The surface this binder covers is a mostly helical stretch of a DNA-directed DNA polymerase from Alphaproteobacteria, where leucine, isoleucine and phenylalanine side chains lie among several arginines and a few acidic residues. The binder is a 93-residue minibinder. All structures and outcomes described here are calculated, and none has been measured.

Target sequence: MSELLEQMARLRRPKLLIRAARFGQSDYNRRRDLKRLLAQSELPPPASALRTLLEIEAALEEARLNGTAAYSFLRHIEVLIAVMAEARLLAPCPNPPAANAT

Starting binder: SNYDTLNGDPKKGGEQTMKEVKELAKSVSPAARKLFLDMAYDIMGGKKITKKEVKKLMKKIKKVQPGISKRLHRILKFVLEELIDEAEAAANQ

This is the structural model for those sequences.
């Protein structure tokens, strides 16, 4: 459980990607978005969803770094929106901030 | 650095913002891309662009790409407004 949250907290991504994903949090609909992103008919529990989403996000990051023509910045934003949203369902952490806080 | 972490520990970015803007622009039609990038370049070049002007541009983008998803349309607007805010912060310092 906390392993997934620590893995997420260590991710470093371009600033605009992160800010757009945070902006998109208010538009997230678990039923609409998660089924589409995971290509599943049933909604998994947040821990399972987060694990799969992080795998998908890692593949997108690799595609971004390699400059693959199939890479989509919009898709990367959408996956990160879901990562952040599912992580919030697992561990509401009001204080202190995440592991990268100084 | 031009990188941030997911948990809201933002560092001031470097000069890579335009690369990210260009990547986002690949998600729209060529006509919408030109409109979007022209304004992004204007903002980053120091031209005073208001958020009202961004709103007008977003209507024009919807006209040239009527099939644009609501999510993408909102993200494009957000990005231009972020560029304005960053340009204003830089000018005030």
């Amino acid at each position: 459980m906390s392993e997934l949250l620590e893995q997420m907290a260590r991710l470093r991504r371009p600033k605009l990607l992160i800010r757009a994903a945070r902006f998109g949090q208010s538009d997230y609909n678990r039923r609409r978005d998660l089924k589409r992103l995971l290509a599943q008919s049933e909604l998994p529990p947040p821990a399972s969803a987060l694990r799969t989403l992080l795998e998908i996000e890692a593949a997108l990051e690799e595609a971004r770094l390699n400059g693959t023509a199939a890479y989509s910045f919009l898709r990367h934003i959408e996956v990160l929106i879901a990562v952040m949203a599912e992580a919030r369902l697992l561990a509401p952490c009001p204080n202190p901030p995440a592991a990268n806080a100084t | 650095s031009n990188y941030d972490t997911l948990n809201g520990d933002p560092k001031k970015g470097g000069e890579q913002t335009m690369k990210e803007v260009k990547e986002l622009a690949k998600s729209v039609s060529p006509a919408a891309r030109k409109l979007f990038l022209d304004m992004a370049y204007d903002i980053m070049g120091g031209k005073k662009i208001t958020k009202k002007e961004v709103k007008k541009l977003m209507k024009k983008i919807k006209k040239v790409q009527p099939g644009i998803s609501k999510r993408l349309h909102r993200i494009l607007k957000f990005v231009l407004e972020e560029l304005i805010d960053e340009a204003e912060a830089a000018a005030n310092q």

The binder's N-terminal loop runs along target Arg13, Pro14 and Lys15, its helix 1 meets target Leu16 and Phe73, and its helix 4 covers target Arg19, Phe23 and Ile77. Each variant is made from, and compared with, the best design so far, called the reference.

## Variant 1: position 20

Changing glutamate 20 to valine in helix 1 lowers computed binding. The glutamate touches target Pro14, Leu16 and Phe73 and hydrogen bonds to the backbone of Lys15 and Leu16. Valine retains only the packing against Leu16 and Phe73, so the lost hydrogen bonds may be the cost in this pose.

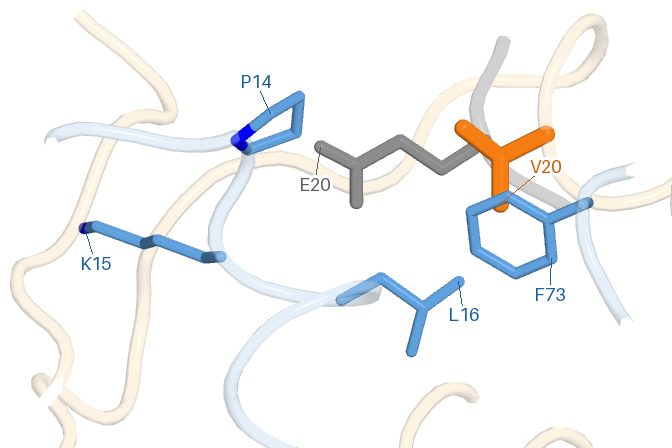
Glutamate 20 (old, gray) to valine (new, orange), with target Pro14, Lys15, Leu16 and Phe73 in blue. In every panel, a dashed line is a polar contact in that particular model; a bond that most other predictions lack is treated as absent in the text.

## Variant 2: positions 79 and 86

Valine 79 to tryptophan with glutamate 86 to serine, both in helix 4, is far inferior by the score. In the reference, Val79 rests on target Leu16 and Glu86 forms a salt bridge with target Arg19. The variant cannot be placed reliably, so crowding and the lost charge are only possible causes.

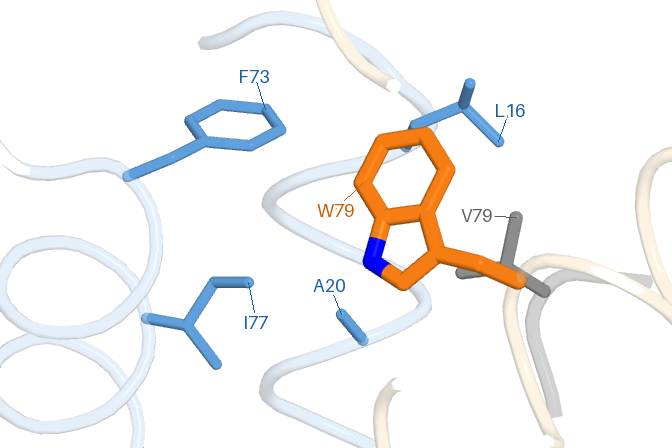
Valine 79 to tryptophan, with target Leu16, Ala20, Phe73 and Ile77.

## Variant 3: positions 2 and 78

With asparagine 2 to glutamine and phenylalanine 78 to glutamine, computed binding drops steeply. Loop residue Asn2 bonds to target Lys15 through backbone atoms, which glutamine also has. Phe78 in helix 4 lies against target Arg19, Ala20 and Phe23, making its ring the likelier loss, though the variant yields no dependable structure.

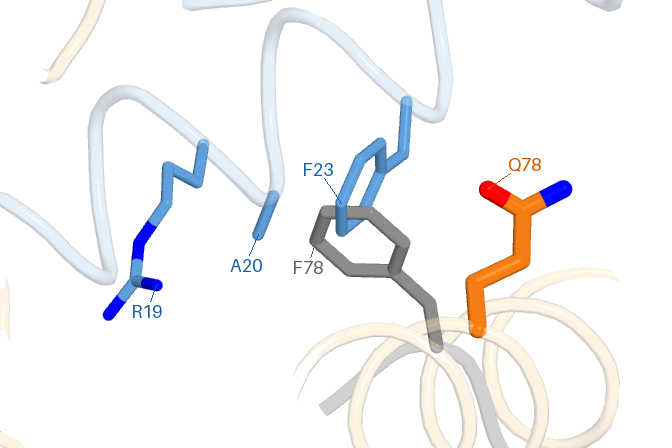
Phenylalanine 78 to glutamine, with target Arg19, Ala20 and Phe23.

## Variant 4: position 23

Glutamate 23 to glycine is inferior by the score. Packing against target Phe73 nearly vanishes, the binder shifts, and its Tyr3 loses a hydrogen bond to target Arg64. Glycine offers no side chain and may also loosen helix 1.

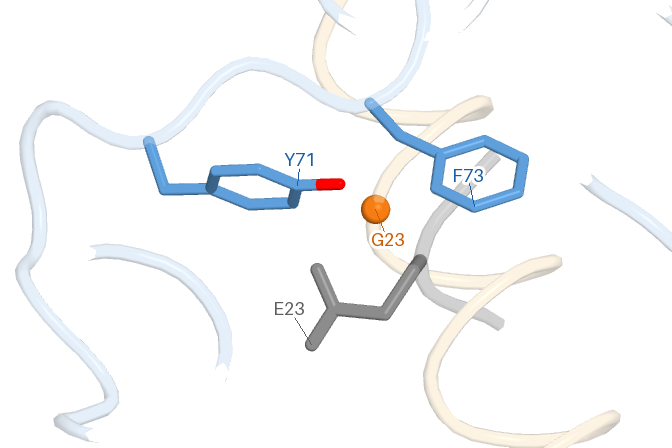
Glutamate 23 to glycine, beside target Tyr71 and Phe73.

## Variant 5: position 75

Computed binding goes down sharply on changing isoleucine 75 to arginine. The isoleucine, in helix 4, sits against target Ile77, while the variant has no trustworthy docked arrangement. A long, charged side chain probably cannot be accommodated at this nonpolar spot.

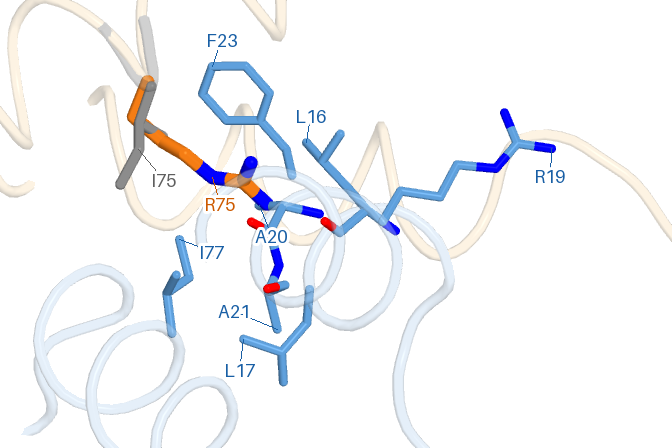
Isoleucine 75 to arginine, overlaid on the earlier pose, with target Leu16, Ala20, Phe23 and Ile77.

## Variant 6: position 71

Arginine 71 to lysine, in helix 4, sends computed binding down. Arginine forms salt bridges with target Asp27 and Asp33, whereas lysine pairs with Asp33 and Glu78. Both sit near the like charges of target Arg32 and Arg36. Arginine's broad guanidinium group may span the acidic residues better.

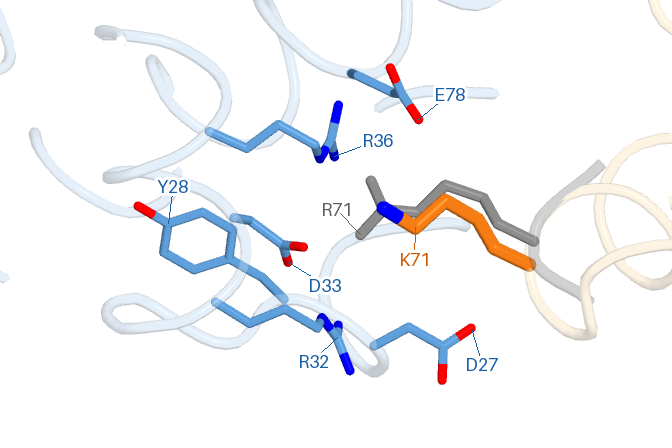
Arginine 71 to lysine, among target Asp27, Arg32, Asp33, Arg36 and Glu78.

## Variant 7: positions 8 and 12

Glycine 8 to alanine with lysine 12 to aspartate is far superior by the score and becomes the reference. Both old loop residues only graze the target. Now Ala8 packs against target Lys15, while Asp12 contacts Pro14 and Lys15 and hydrogen bonds to the Lys15 backbone.

The binder also shifts: its Asn7 and Asp9 gain backbone hydrogen bonds with target Arg13, Asn7 bonds to the backbone of target Ala9, and binder Tyr3 leaves its old partners. Swapping a positive charge for a negative one plausibly suits this basic stretch, but neither substitution is tested alone.

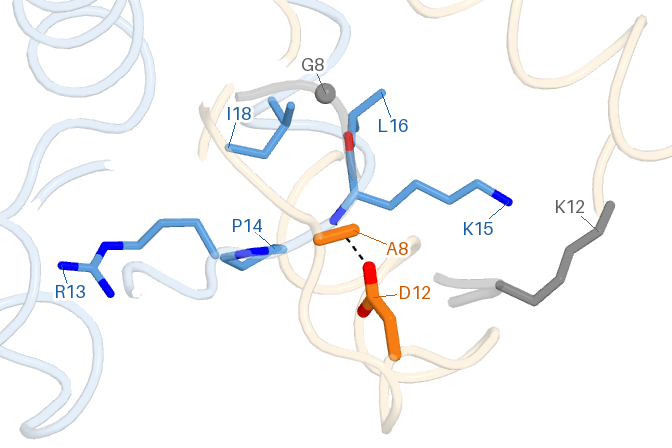
Glycine 8 to alanine and lysine 12 to aspartate, with the old binder overlaid on the new pose near target Arg13, Pro14 and Lys15.

## Variant 8: positions 3 and 78

Tyrosine 3 to glutamate plus phenylalanine 78 to methionine brings a large fall in computed binding. Tyr3 by now just brushes target Met84, and glutamate finds no lasting partner. Met78 keeps target Ala20 and Phe23 but misses Arg19, suggesting that a flexible chain covers this patch less well than a ring.

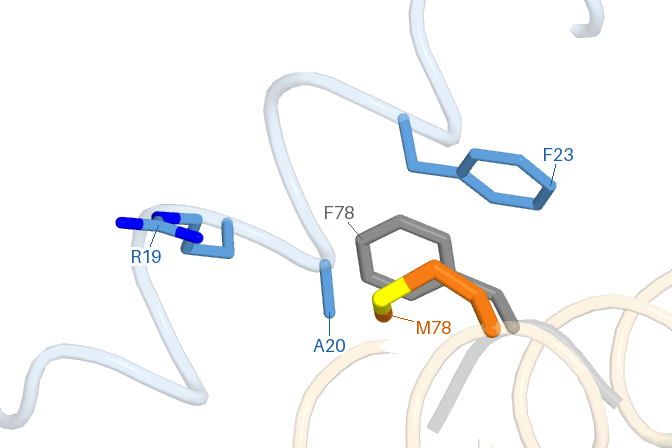
Phenylalanine 78 to methionine, facing target Arg19, Ala20 and Phe23.

## Variant 9: positions 9 and 24

The pairing of aspartate 9 to serine and leucine 24 to glutamate is greatly inferior by the score. Reference Asp9 holds target Arg13 through its backbone, and Leu24 in helix 1 leans on target Phe73. Placing a charge against that ring is a reasonable suspect, but there is no reliable model to check.

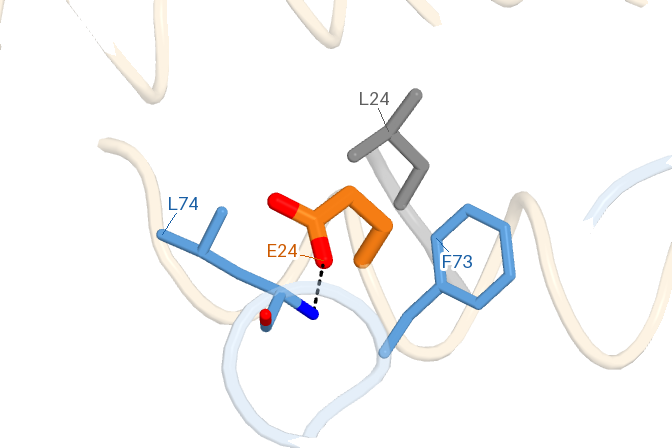
Leucine 24 to glutamate, beside target Phe73 and Leu74.

## Variant 10: positions 24 and 74

After changing leucine 24 to valine and arginine 74 to proline, computed binding is much lower. Val24 still reaches target Phe73 and Pro74 still reaches target Phe23, but the salt bridge to target Asp27 is gone. Proline lacks a backbone amide hydrogen and may also distort helix 4.

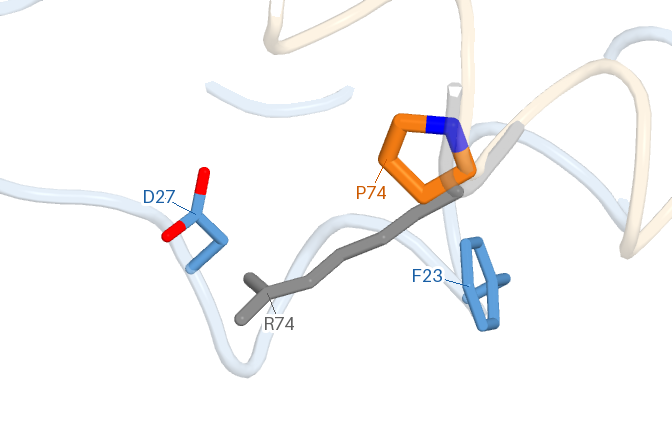
Arginine 74 to proline, with target Phe23 and Asp27.

## Variant 11: position 9

Aspartate 9 to glutamate leaves computed binding about level, and the reference stays. Glutamate keeps the backbone bond, packs along target Arg12, Arg13 and Pro14, and forms a salt bridge with Arg64. However, it approaches the like charge of target Glu61, and binder Glu86 loses its bridge to target Arg19, so gains and losses may cancel.

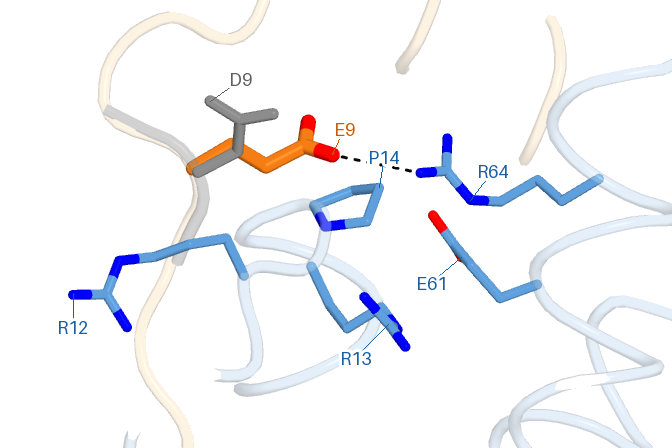
Aspartate 9 to glutamate, with target Arg12, Arg13, Pro14, Glu61 and Arg64.

## Variant 12: positions 3 and 24

Tyrosine 3 to glutamine with leucine 24 to tyrosine proves far inferior by the score. Gln3 makes no persistent contact. Tyr24 keeps target Phe73 and adds Leu16 and Leu17, with a hydrogen bond to the Leu17 backbone. Binder Thr17 and Glu20 also gain contacts, but Val79 comes off target Leu16. The larger ring may disturb the existing fit.

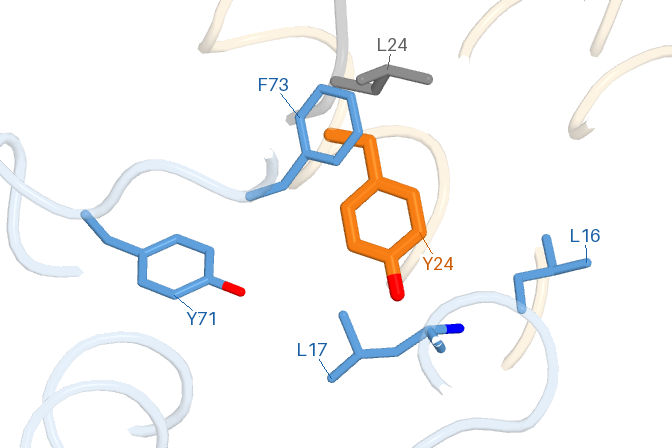
Leucine 24 to tyrosine, with target Leu16, Leu17, Tyr71 and Phe73.

## Variant 13: positions 9 and 78

Combining aspartate 9 to methionine with phenylalanine 78 to methionine takes computed binding far down. Met9 preserves the backbone bond and adds packing from target Arg12 to Pro14. Met78 again misses target Arg19, and binder Arg74 loses touch with target Phe23. The repeat points toward position 78 without isolating it.

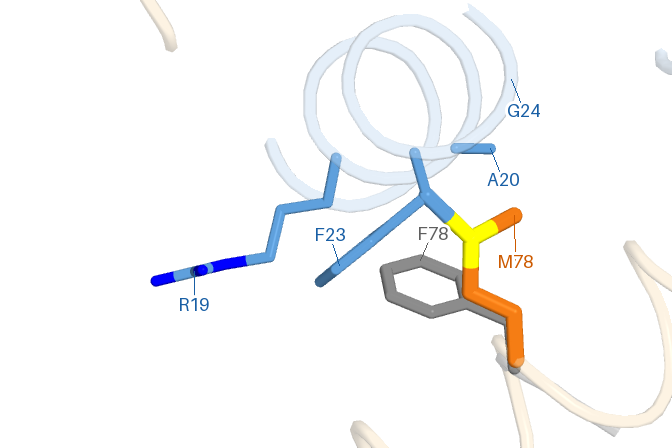
Phenylalanine 78 to methionine, with target Arg19, Ala20, Phe23 and Gly24.

## Variant 14: positions 7 and 23

With asparagine 7 to glutamate and glutamate 23 to leucine, computed binding goes up, and both are carried forward. Glu7 trades the hydrogen bond to target Ala9 for a salt bridge with Arg12, keeping its backbone bond to Arg13. Leu23 meets target Tyr71 and Phe73 as glutamate does, but offers those rings a more hydrophobic surface. Either substitution could account for the gain.

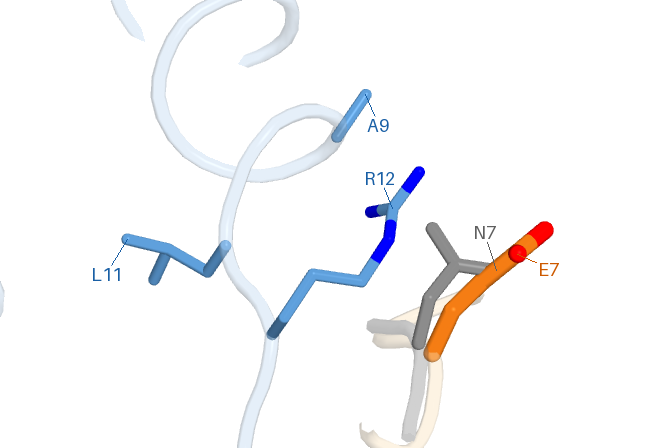
Asparagine 7 to glutamate, near target Ala9, Leu11 and Arg12.

## Variant 15: position 24

By the score, leucine 24 to tryptophan is inferior. The indole extends beyond target Phe73 to Leu16, Leu17, Ala20 and Ile77, and binder Leu72 picks up Phe73. Meanwhile binder Glu20 and Leu23 lose Phe73, and Ser27 loses target Leu74. The bulk seems to push the rest of helix 1 away.

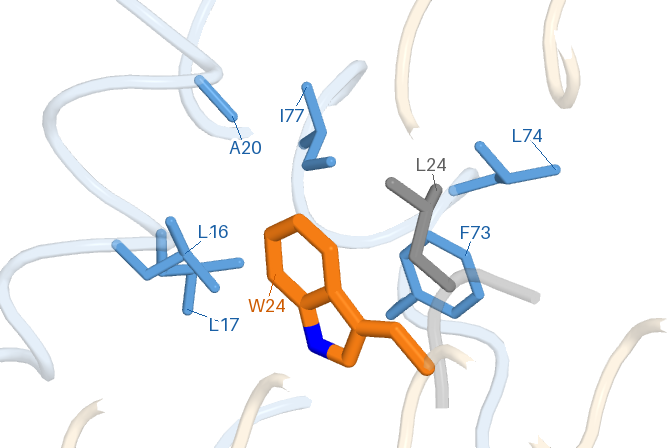
Leucine 24 to tryptophan, among target Leu16, Leu17, Ala20, Phe73, Leu74 and Ile77.

## Variant 16: position 78

Phenylalanine 78 to alanine cuts computed binding heavily. Alanine reaches only target Phe23, binder Arg74 no longer packs there, and binder Glu86 loses its bridge to target Arg19. This single substitution isolates the importance of the ring, which may also support its neighbors' contacts.

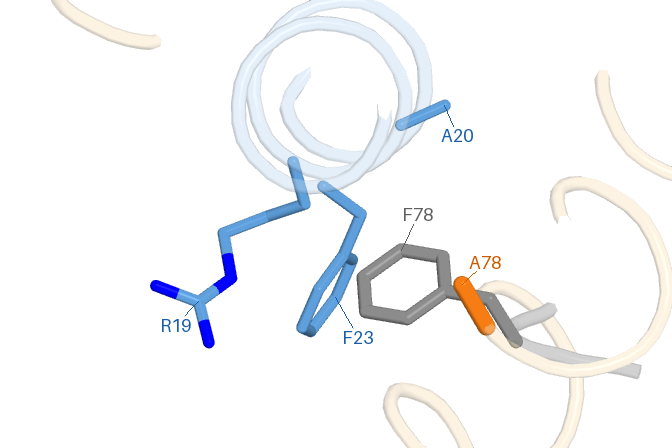
Phenylalanine 78 to alanine, opposite target Arg19, Ala20 and Phe23.

## Variant 17: positions 5 and 71

Threonine 5 to phenylalanine together with arginine 71 to glutamate is inferior by the score. Loop residue Thr5 hardly reaches target Ala9, and phenylalanine settles on nothing. Arg71 in this reference bridges target Asp27, Asp33 and Glu78. Glutamate forfeits those bridges and puts a like charge beside Glu78, the likelier cause.

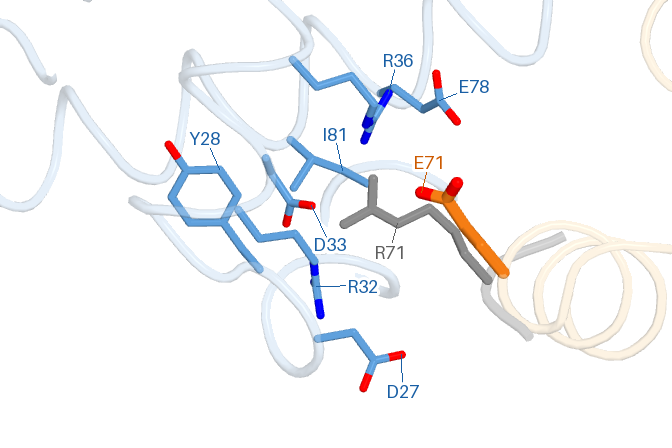
Arginine 71 to glutamate, among target Asp27, Arg32, Asp33, Arg36 and Glu78.

## Variant 18: positions 24 and 72

Leucine 24 to tyrosine with leucine 72 to serine drives computed binding far lower. The leucines, in helices 1 and 4, cover target Phe73 and Leu74 respectively. The variant's placement is uncertain, but enlarging one and making the other small and polar probably spoils this hydrophobic fit.

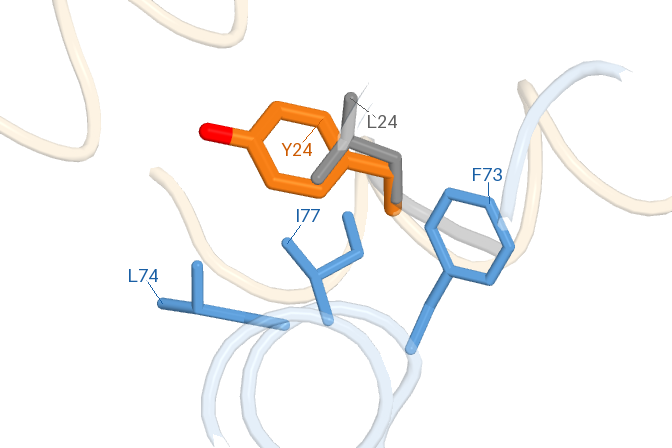
Leucine 24 to tyrosine, with target Phe73, Leu74 and Ile77.

## Variant 19: position 20

Glutamate 20 to serine is superior by the score and is kept. Serine stays against target Leu16 and Phe73, while binder Gln16 takes over the contact with target Pro14. Unlike in the starting design, Glu20 in this reference has no hydrogen bonds to the target backbone. It may therefore be cheaper to replace than when valine is tried, though the contacts do not fully explain the gain.

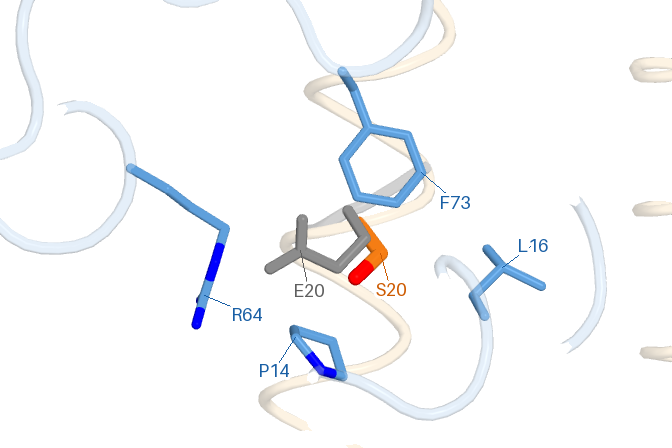
Glutamate 20 to serine, with target Pro14, Leu16, Arg64 and Phe73.

## What the target wants

The best design is variant 19, far superior to the start by the score. It carries the substituted residues Glu7, Ala8, Asp12, Ser20 and Leu23.

Final binder: SNYDTLEADPKDGGEQTMKSVKLLAKSVSPAARKLFLDMAYDIMGGKKITKKEVKKLMKKIKKVQPGISKRLHRILKFVLEELIDEAEAAANQ

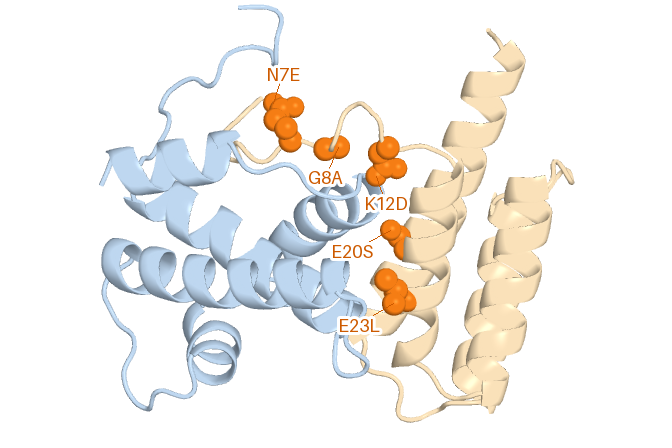
The final complex, with the target pale blue, the binder pale orange and side chains that differ from the start as orange spheres.

Along the target's basic stretch from Arg12 to Lys15, the predictions favor an acidic binder loop, with backbone hydrogen bonds from positions 7 and 9, alanine at 8 and aspartate at 12. Around target Phe73, they favor leucines at binder positions 23 and 24 and, with that loop in place, a small serine at 20.

In helix 4, they favor phenylalanine at 78 over target Arg19, Ala20 and Phe23, a nonpolar residue such as isoleucine at 75, and arginine at 71 facing the target's acidic cluster. Binder Leu72, Arg74, Val79 and Glu86 also look worth keeping, although they are changed only in pairs.

The predictions argue against shrinking position 78, putting a charge at 75 or probably 24, and placing glycine or proline in the contacting helices. They also disfavor large aromatics at 24, which touch more of the target but displace other binder contacts.